# Varying an antibody Fv against a sigma factor 54 DNA-binding domain protein

The target is a bacterial RNA polymerase sigma factor 54 DNA-binding domain-containing protein.

Target sequence: MPRSQEGLTELSSVAVREMIRKMVEEEDPNHPLKDQEIVGRLKAQNVELARRTVAKYRMELSIPSASRRKRLS

Starting Fv, with heavy chain (HC) and light chain (LC) each numbered sequentially: VH: QVQLKESGPGLVAPSQSLSITCTVSGFSLTSSNVHWVRQPPGKGLEWLGVILSYGKTKYNSALMSRLSINRDNSKSQVFLKLNSLQTDDTAIYYCARLNPESPFYFDYWGQGTLVTVSA VL: DIQMTQSPASLSASVGETVTITCRASENVIILVAWYQHKQGKSPQLLVYNARNLAEGVPSRFSGSGSGTQFSLKINSLQPEDFGSYYCQHMLRSPSTFGGGTKLEIK

Structure prediction before any mutation:
């Protein structure tokens, strides 16, 4: 498996939470990222988190669930 | 294969408008953010703005009164327009893709197009 | 806006030497810093993202470090193809500003 760097597995929880914040801030509001989709994007960067941990970090950031962020277009 | 290519006017007079087209291939504009960056001669890189995958734009605050970014998704083109040109707008202009899976770096850049603003 | 102060502005070194380029952010950018190599006549190329992750295909002699406001790019065993300009960029929020650049000249 190609990896960008071994240090990615040592990222602090602060750094991972900021990655989640940036992904949500730039998401399409008509198709908000579900927690499982955030898990997948983090995994592509060699950051492996359970969905429940993504949800925990998202809630610590005061970011609502995908369904609550969704807007009608 | 992902590619971006800028096409611009080359030489433009002061006070007029600059229009540059970024033509992309190998990805959809609706799946990625496209950024614009310029480099004046002998100077560093300057971030200009972005059009997000769903069409929202953000601009460098120093330029936002003169700058607009638009796109045509069906033609795979992003457009940069800069009004009220001055000679210090001379630069190589680049478009770049923000990695859609890892939005923390630009993974592909165009070759750049030189625009000279001269009387 | 977040300012990125990069030093040195220029640097001369011999093949085989180790060089370090630094970048300071005017506010905490956590680890959201990328480094690019920009050779004359070419487009910029990614070297490092998230402060320390080496991009695909980049030689292992390059490494990045830092967090918060202080960041470094290190090039071990400098090679002739490493000459050119280097830029840091923060990715915390718009505008995603660049450092002023470092021109690396090989003796």
């Amino acid at each position: 498996m190609p990896r960008s760097q071994e240090g990615l597995t040592e990222l602090s929880s602060v750094a991972v939470r900021e990655m989640i914040r940036k992904m949500v801030e730039e998401e399409d509001p008509n198709h908000p990222l579900k927690d499982q989709e955030i898990v997948g994007r983090l995994k592509a960067q060699n950051v492996e988190l359970a969905r429940r941990t993504v949800a925990k970090y998202r809630m610590e950031l005061s970011i609502p669930s995908a369904s609550r962020r969704k807007r009608l277009s | 294969q992902v590619q971006l290519k800028e096409s611009g006017p080359g030489l433009v007079a002061p006070s007029q408008s600059l229009s540059i087209t970024c033509t992309v291939s190998g990805f959809s504009l609706t799946s990625s953010n496209v950024h614009w960056v310029r480099q004046p001669p002998g100077k560093g890189l300057e971030w200009l703005g972005v059009i997000l995958s769903y069409g929202k734009t953000k601009y460098n605050s120093a330029l936002m009164s003169r700058l607009s970014i638009n796109r045509d998704n069906s033609k795979s083109q992003v457009f940069l327009k800069l009004n009220s040109l001055q000679t210090d707008d001379t630069a190589i202009y680049y478009c770049a893709r923000l990695n859609p899976e890892s939005p923390f770096y630009f993974d592909y850049w165009g070759q750049g197009t030189l625009v000279t603003v001269s009387a | 806006d977040i300012q990125m102060t990069q030093s040195p502005a220029s640097l001369s070194a011999s093949v085989g030497e180790t060089v370090t380029i630094t970048c300071r952010a005017s506010e905490n950018v956590i680890i959201l810093v990328a480094w690019y190599q920009h050779k004359q006549g070419k487009s910029p190329q990614l070297l490092v993202y998230n402060a320390r992750n080496l991009a695909e295909g980049v030689p292992s002699r390059f490494s990045g470090s830092g967090s918060g406001t202080q960041f470094s790019l290190k090039i071990n065993s400098l090679q002739p193809e490493d000459f050119g300009s280097y830029y840091c960029q923060h990715m915390l929020r718009s505008p995603s500003t660049f450092g002023g650049g470092t021109k690396l000249e090989i003796k």

All structures and binding outcomes here are computed predictions, not laboratory measurements.

## LC Leu32Phe

Predicted binding under LC Leu32Phe is improved. In CDR-L1, Leu32 makes no lasting contact, whereas Phe32 lies against Ala15, Glu18 and Met19 on a target helix. A broad ring plausibly suits the nonpolar surface of alanine and methionine, but the rest of the interface shifts too. HC Glu101, HC Pro103 and LC Leu92 gain contact with target Arg41, Lys22 and Glu18 respectively, while HC Phe104 leaves Met23. This variant becomes the running best.

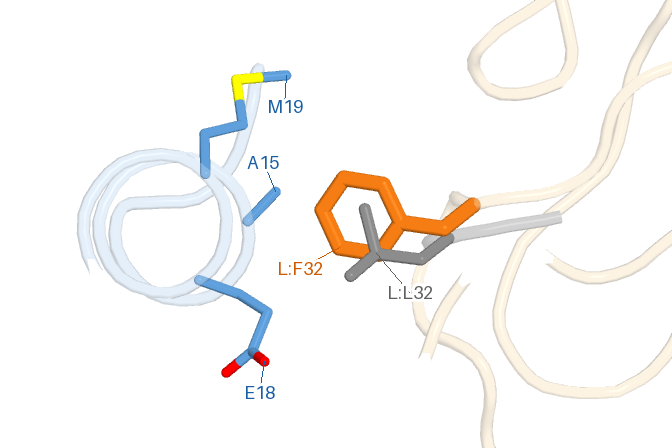
LC Leu32Phe, with the old side chain in gray, the new one in orange, and target Ala15, Glu18 and Met19 in blue. Each close-up shows one of several predicted models, with close polar atoms joined by dashes; the description keeps to bonds found in a majority of the models.

## LC Phe32Asn

With LC Phe32Asn in place, modelled binding is about the same as for the running best. The small amide gives up the ring's packing and only grazes target Glu18. HC Tyr54 also loses target Glu27, and HC Glu101 loses Arg41. The contacts do not explain why this costs so little, and they caution against crediting the earlier gain to ring packing alone. Phe32 stays.

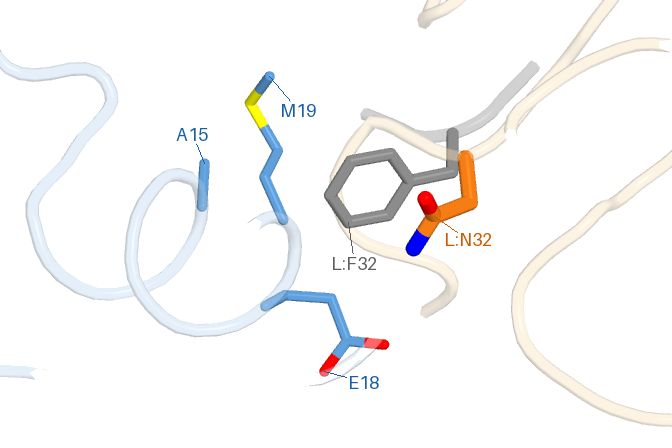
LC Phe32Asn beside target Ala15, Glu18 and Met19.

## LC Ile31Leu

LC Ile31Leu will probably decrease affinity. Ile31, in CDR-L1, rests on target Ala15, and with leucine the complex cannot be placed reliably. These side chains are isomers, so shape may matter here: isoleucine branches closer to the backbone. Ile31 is kept.

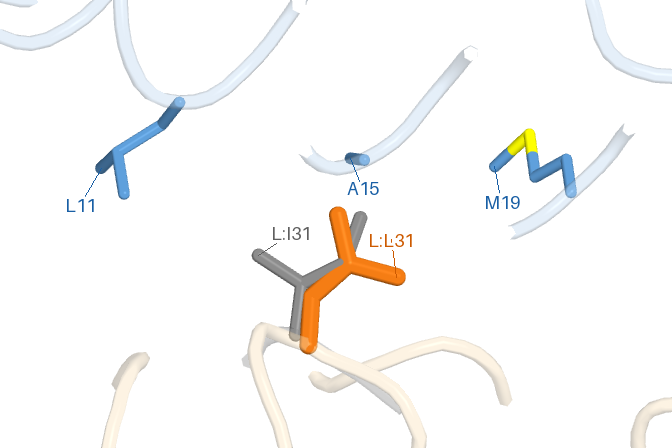
LC Ile31Leu near target Leu11, Ala15 and Met19.

## LC Asn50Asp and LC Leu92Ala

If LC Asn50Asp and LC Leu92Ala are made together, the Fv is predicted to bind worse. In CDR-L2, Asn50 hydrogen-bonds to target Gln45, but Asp50 holds no stable contact. In CDR-L3, Leu92 leans on target Glu18, which the short alanine hardly reaches. HC Pro100 and HC Glu101 also lose their contacts with target Arg41. Either change could be responsible, and neither is kept.

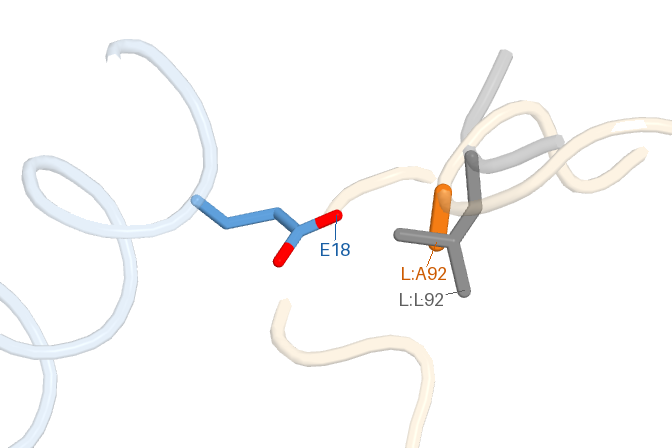
LC Leu92Ala beside target Glu18.

## HC Phe104Val and LC Ile31Asn

Predicted binding under HC Phe104Val with LC Ile31Asn is severely impaired. Phe104, in CDR-H3, normally covers target Met19 and Lys22, while Ile31 meets Ala15. The variant has no dependable bound arrangement to inspect. Shrinking one nonpolar side chain and making the other polar may strip too much cover from the helix, though their shares cannot be separated. Both changes are dropped.

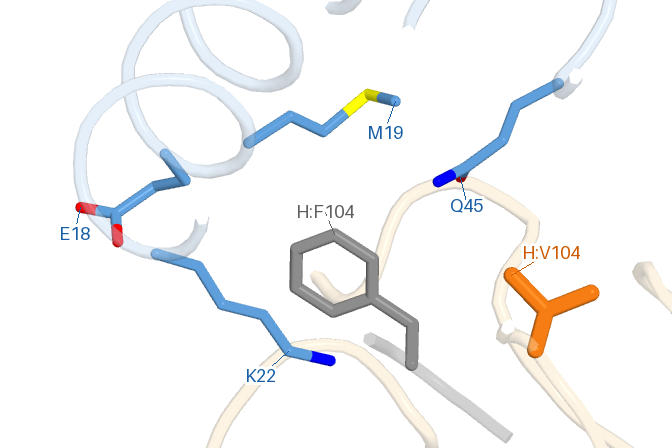
HC Phe104Val near target Glu18, Met19, Lys22 and Gln45.

## HC Phe104Leu

With HC Phe104Leu alone in place, modelled binding is far weaker than for the running best. Again, the position of the Fv on the target becomes uncertain. Leucine is hydrophobic too, so the inference is that target Met19 and the long hydrocarbon stem of Lys22 need the reach and flat face of an aromatic ring. Phe104 stays.

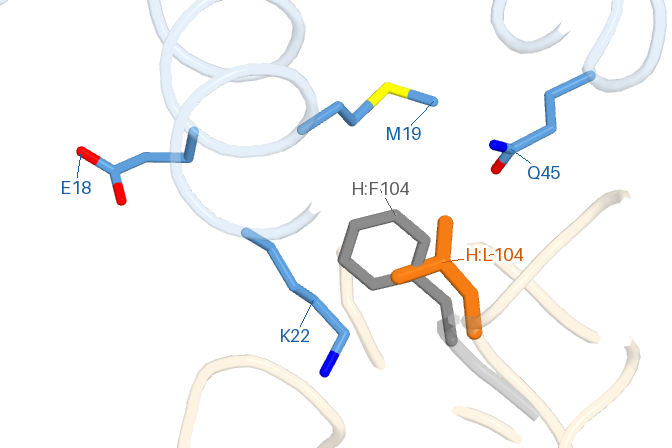
HC Phe104Leu near target Glu18, Met19, Lys22 and Gln45.

## HC Tyr54Lys

In the event of HC Tyr54Lys, affinity will probably stay put. Tyr54, in CDR-H2, spans the target loop of Glu27, Asp28 and Pro29, whereas lysine touches only Pro29. Elsewhere, HC Pro103, HC Phe104 and LC Phe32 pick up target Glu26, Met23 and Lys22 respectively, while HC Ser102 leaves Gln45 and LC Phe32 leaves Ala15. A positive charge near the acidic loop may offset the lost packing, although no salt bridge appears. The running best retains Tyr54.

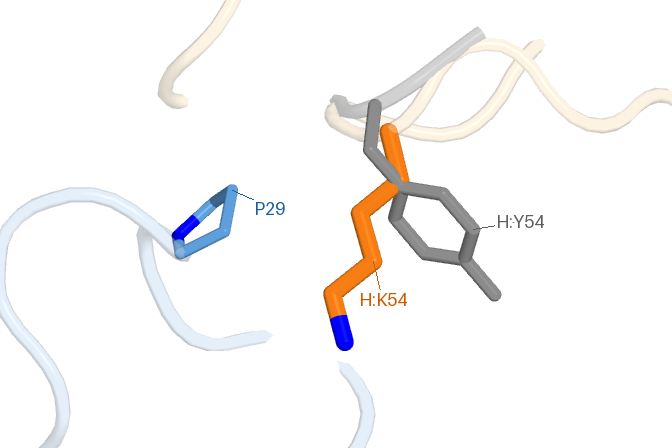
HC Tyr54Lys beside target Pro29, with the old binder overlaid on the new pose.

## LC Met91Asp

If LC Met91Asp is made, the Fv is expected to bind better. Met91, in CDR-L3, hydrogen-bonds to target Lys22 through its backbone. Aspartate keeps that bond and adds a salt bridge to the same lysine, which seems to outweigh repulsion from nearby target Glu26.

The surrounding contacts also move. HC Leu52 meets target Glu26, HC Phe104 reaches Glu18, and HC Glu101 forms a backbone hydrogen bond to Gln45. The contacts of HC Pro100 and HC Glu101 with Arg41 disappear, as does the bond from LC Asn50 to Gln45. Asp91 joins Phe32 in the running best.

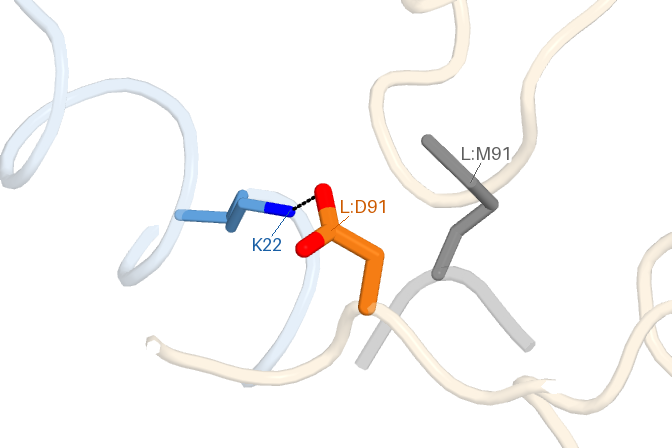
LC Met91Asp beside target Lys22.

## LC Arg52Asn

Predicted binding under LC Arg52Asn is preserved. Neither side chain at this CDR-L2 position engages the target consistently, which probably explains why removing the charge matters so little. The change is not carried forward.

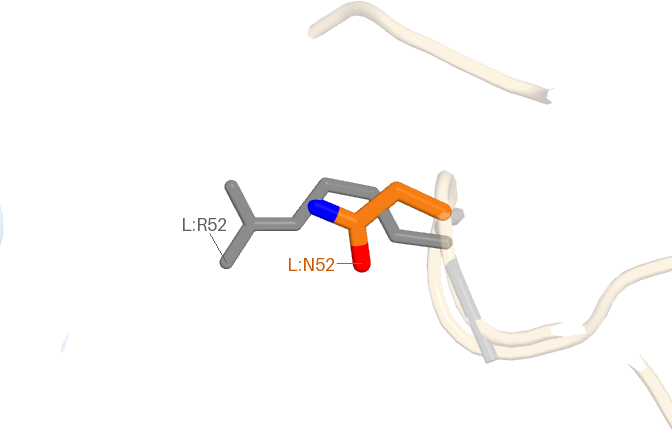
LC Arg52Asn, with no target residue close enough to draw.

## LC Ile30Leu

With LC Ile30Leu in place, computed binding is weaker than for the running best. Ile30, in CDR-L1, sits against target Val14, Ala15 and Glu18, and leucine keeps all but Ala15. LC Ile31 loses Ala15 as well, and HC Phe104 loses Glu18. As at position 31, isoleucine's branching appears to fit this end of the helix better. Ile30 stays.

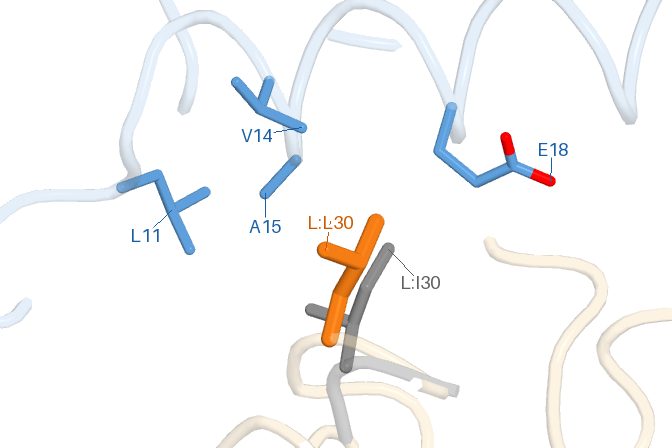
LC Ile30Leu near target Leu11, Val14, Ala15 and Glu18.

## HC Pro103Leu and LC Val29Ile

Making HC Pro103Leu and LC Val29Ile together will probably increase affinity. In CDR-H3, Pro103 touches target Lys22 and hydrogen-bonds to it through the backbone. Leucine keeps both interactions and extends to Met23, a natural nonpolar partner, while HC Ser102 loses target Gln45. LC position 29, in CDR-L1, has no persistent target contact before or after. Leu103 is the more obvious explanation, but Ile29 could help by shaping its loop, so the credit stays with the pair. Both enter the running best.

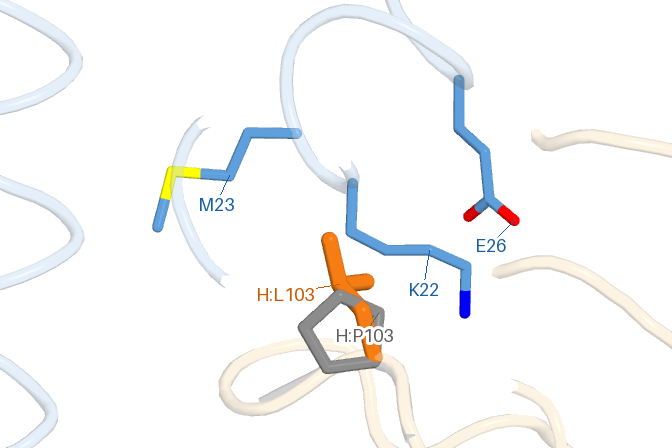
HC Pro103Leu near target Lys22, Met23 and Glu26.

## HC Tyr54Asn

If HC Tyr54Asn is made, the Fv is predicted to bind worse. Asparagine trades the ring's contact with target Glu27, Asp28 and Pro29 for a hydrogen bond to the Glu27 backbone. HC Ser53 gains a bond to the backbone of target Glu26, while HC Leu103 loses its bond to Lys22. The new bonds apparently cannot replace broad packing, and asparagine lacks lysine's potentially compensating charge. Tyr54 is kept.

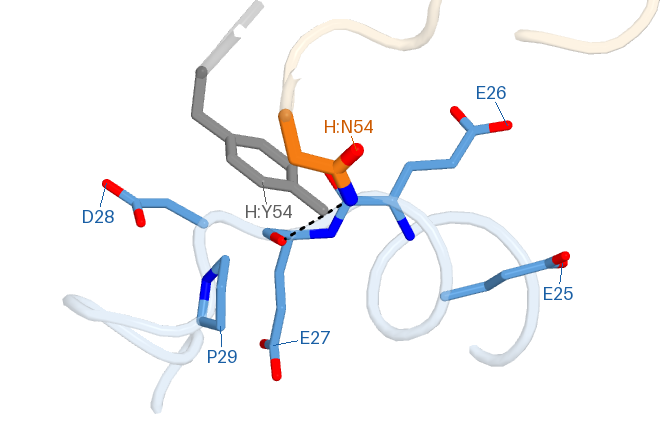
HC Tyr54Asn beside target Glu25, Glu26, Glu27, Asp28 and Pro29.

## HC Leu103Trp and LC Arg52Leu

Modelled binding under HC Leu103Trp with LC Arg52Leu is impaired. Tryptophan keeps leucine's interactions with target Lys22 and Met23 and also reaches Arg41 and Gln45. LC Arg52 only brushes target Thr9 in the running best, and leucine there makes no regular contact. The added contacts do not account for the decline. Tryptophan may be too bulky, but LC Arg52Leu is untested alone and could contribute. Neither is kept.

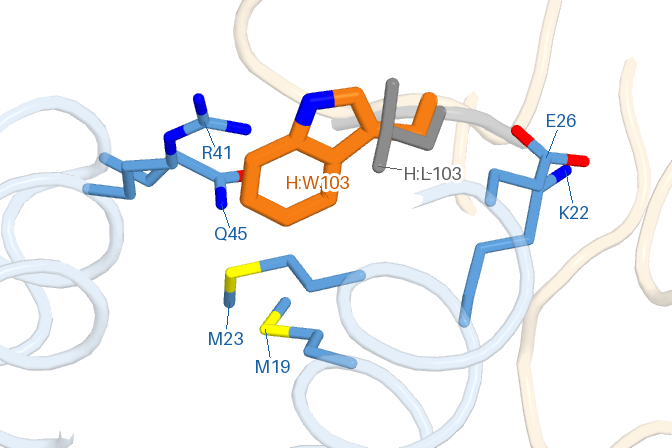
HC Leu103Trp among target Met19, Lys22, Met23, Glu26, Arg41 and Gln45.

## HC Tyr54Asp

With HC Tyr54Asp in place, predicted binding is much weaker than for the running best. Of the target loop that tyrosine covers, aspartate touches only Pro29. As with asparagine, HC Ser53 bonds to the backbone of target Glu26 and HC Leu103 loses its bond to Lys22.

Lysine also touches only Pro29, yet is tolerated. That comparison suggests charge matters: aspartate both gives up packing and brings a negative group toward the target's acidic stretch from Glu25 to Asp28. Tyr54 stays.

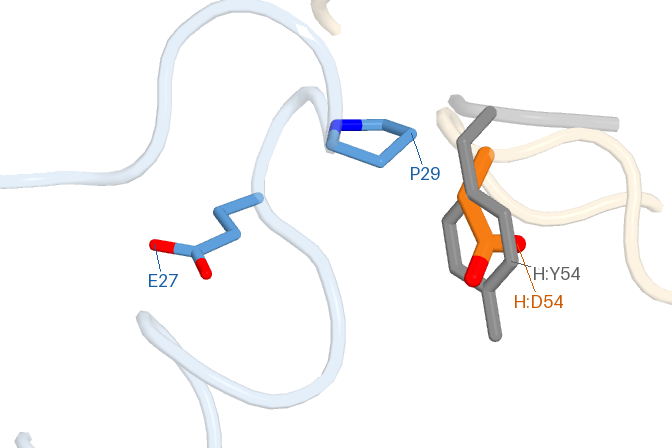
HC Tyr54Asp near target Glu27 and Pro29, with the old binder overlaid on the new pose.

## HC Phe104Tyr

In the event of HC Phe104Tyr, affinity will probably increase. Tyrosine preserves phenylalanine's packing against target Glu18, Met19 and Lys22 and adds hydrogen bonds to the side chain and backbone of Glu18. HC Leu103 loses its backbone bond to Lys22. Keeping the ring while supplying a hydroxyl seems to suit this partly polar surface, in keeping with the poor showing of leucine and valine here. The change is carried forward.

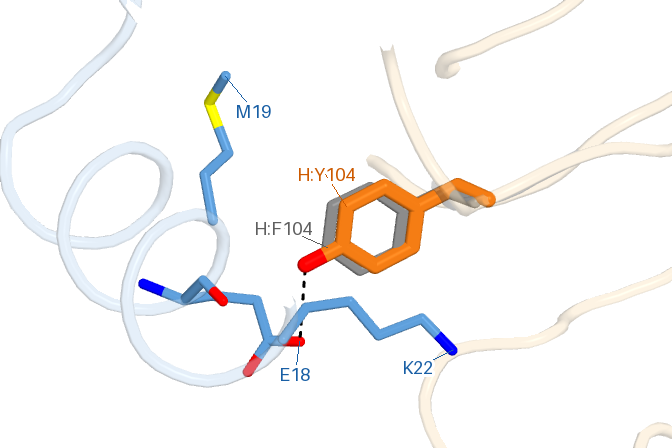
HC Phe104Tyr beside target Glu18, Met19 and Lys22.

## The best design

The best design combines HC Pro103Leu and Phe104Tyr with LC Val29Ile, Leu32Phe and Met91Asp. It is predicted to bind far better than the starting Fv, and its interface is modelled with confidence.

Final sequences: VH: QVQLKESGPGLVAPSQSLSITCTVSGFSLTSSNVHWVRQPPGKGLEWLGVILSYGKTKYNSALMSRLSINRDNSKSQVFLKLNSLQTDDTAIYYCARLNPESLYYFDYWGQGTLVTVSA VL: DIQMTQSPASLSASVGETVTITCRASENIIIFVAWYQHKQGKSPQLLVYNARNLAEGVPSRFSGSGSGTQFSLKINSLQPEDFGSYYCQHDLRSPSTFGGGTKLEIK

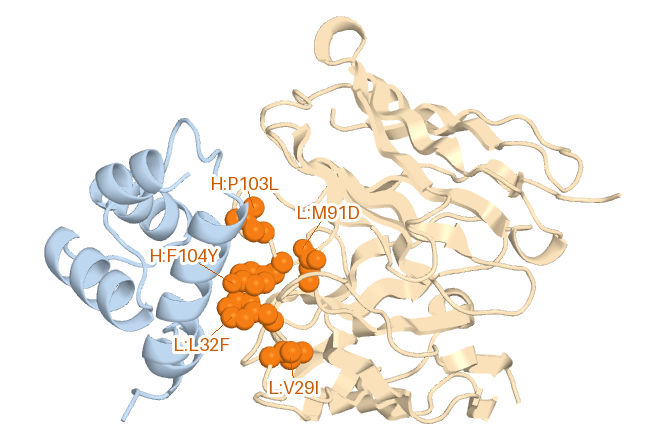
The whole final complex, with the target in pale blue, the binder in pale orange and side chains that differ from the start as orange spheres.

## What this target wants from a binder

The predictions favor close cover of the target helix from Val14 to Glu26. At its center, they call for an aromatic ring at HC 104 over Met19 and Lys22, preferably tyrosine to bond with Glu18. Target Lys22 also rewards a negative partner at LC 91. HC Leu103 covers Lys22 and Met23, though its benefit is seen only together with LC Ile29.

Around target Ala15, the predictions favor isoleucine at LC 30 and 31. Phenylalanine beats leucine at LC 32, but asparagine does about as well, so a ring is not essential there. The acidic target loop accepts tyrosine or lysine at HC 54.

The final model also uses HC Asn33 to hydrogen-bond with target Glu26, HC Lys58 to form a salt bridge with Glu25, HC Glu101 to meet Ala44 and Gln45, and LC Leu92 to contact Glu18 and Arg21. None of these positions is varied alone, so their preferences remain open.

Above all, the predictions argue against losing the ring at HC 104 or placing a negative charge at HC 54. They also disfavor asparagine at HC 54, leucine at LC 30 or 31, and the pairings of LC Asp50 with LC Ala92 and of HC Trp103 with LC Leu52.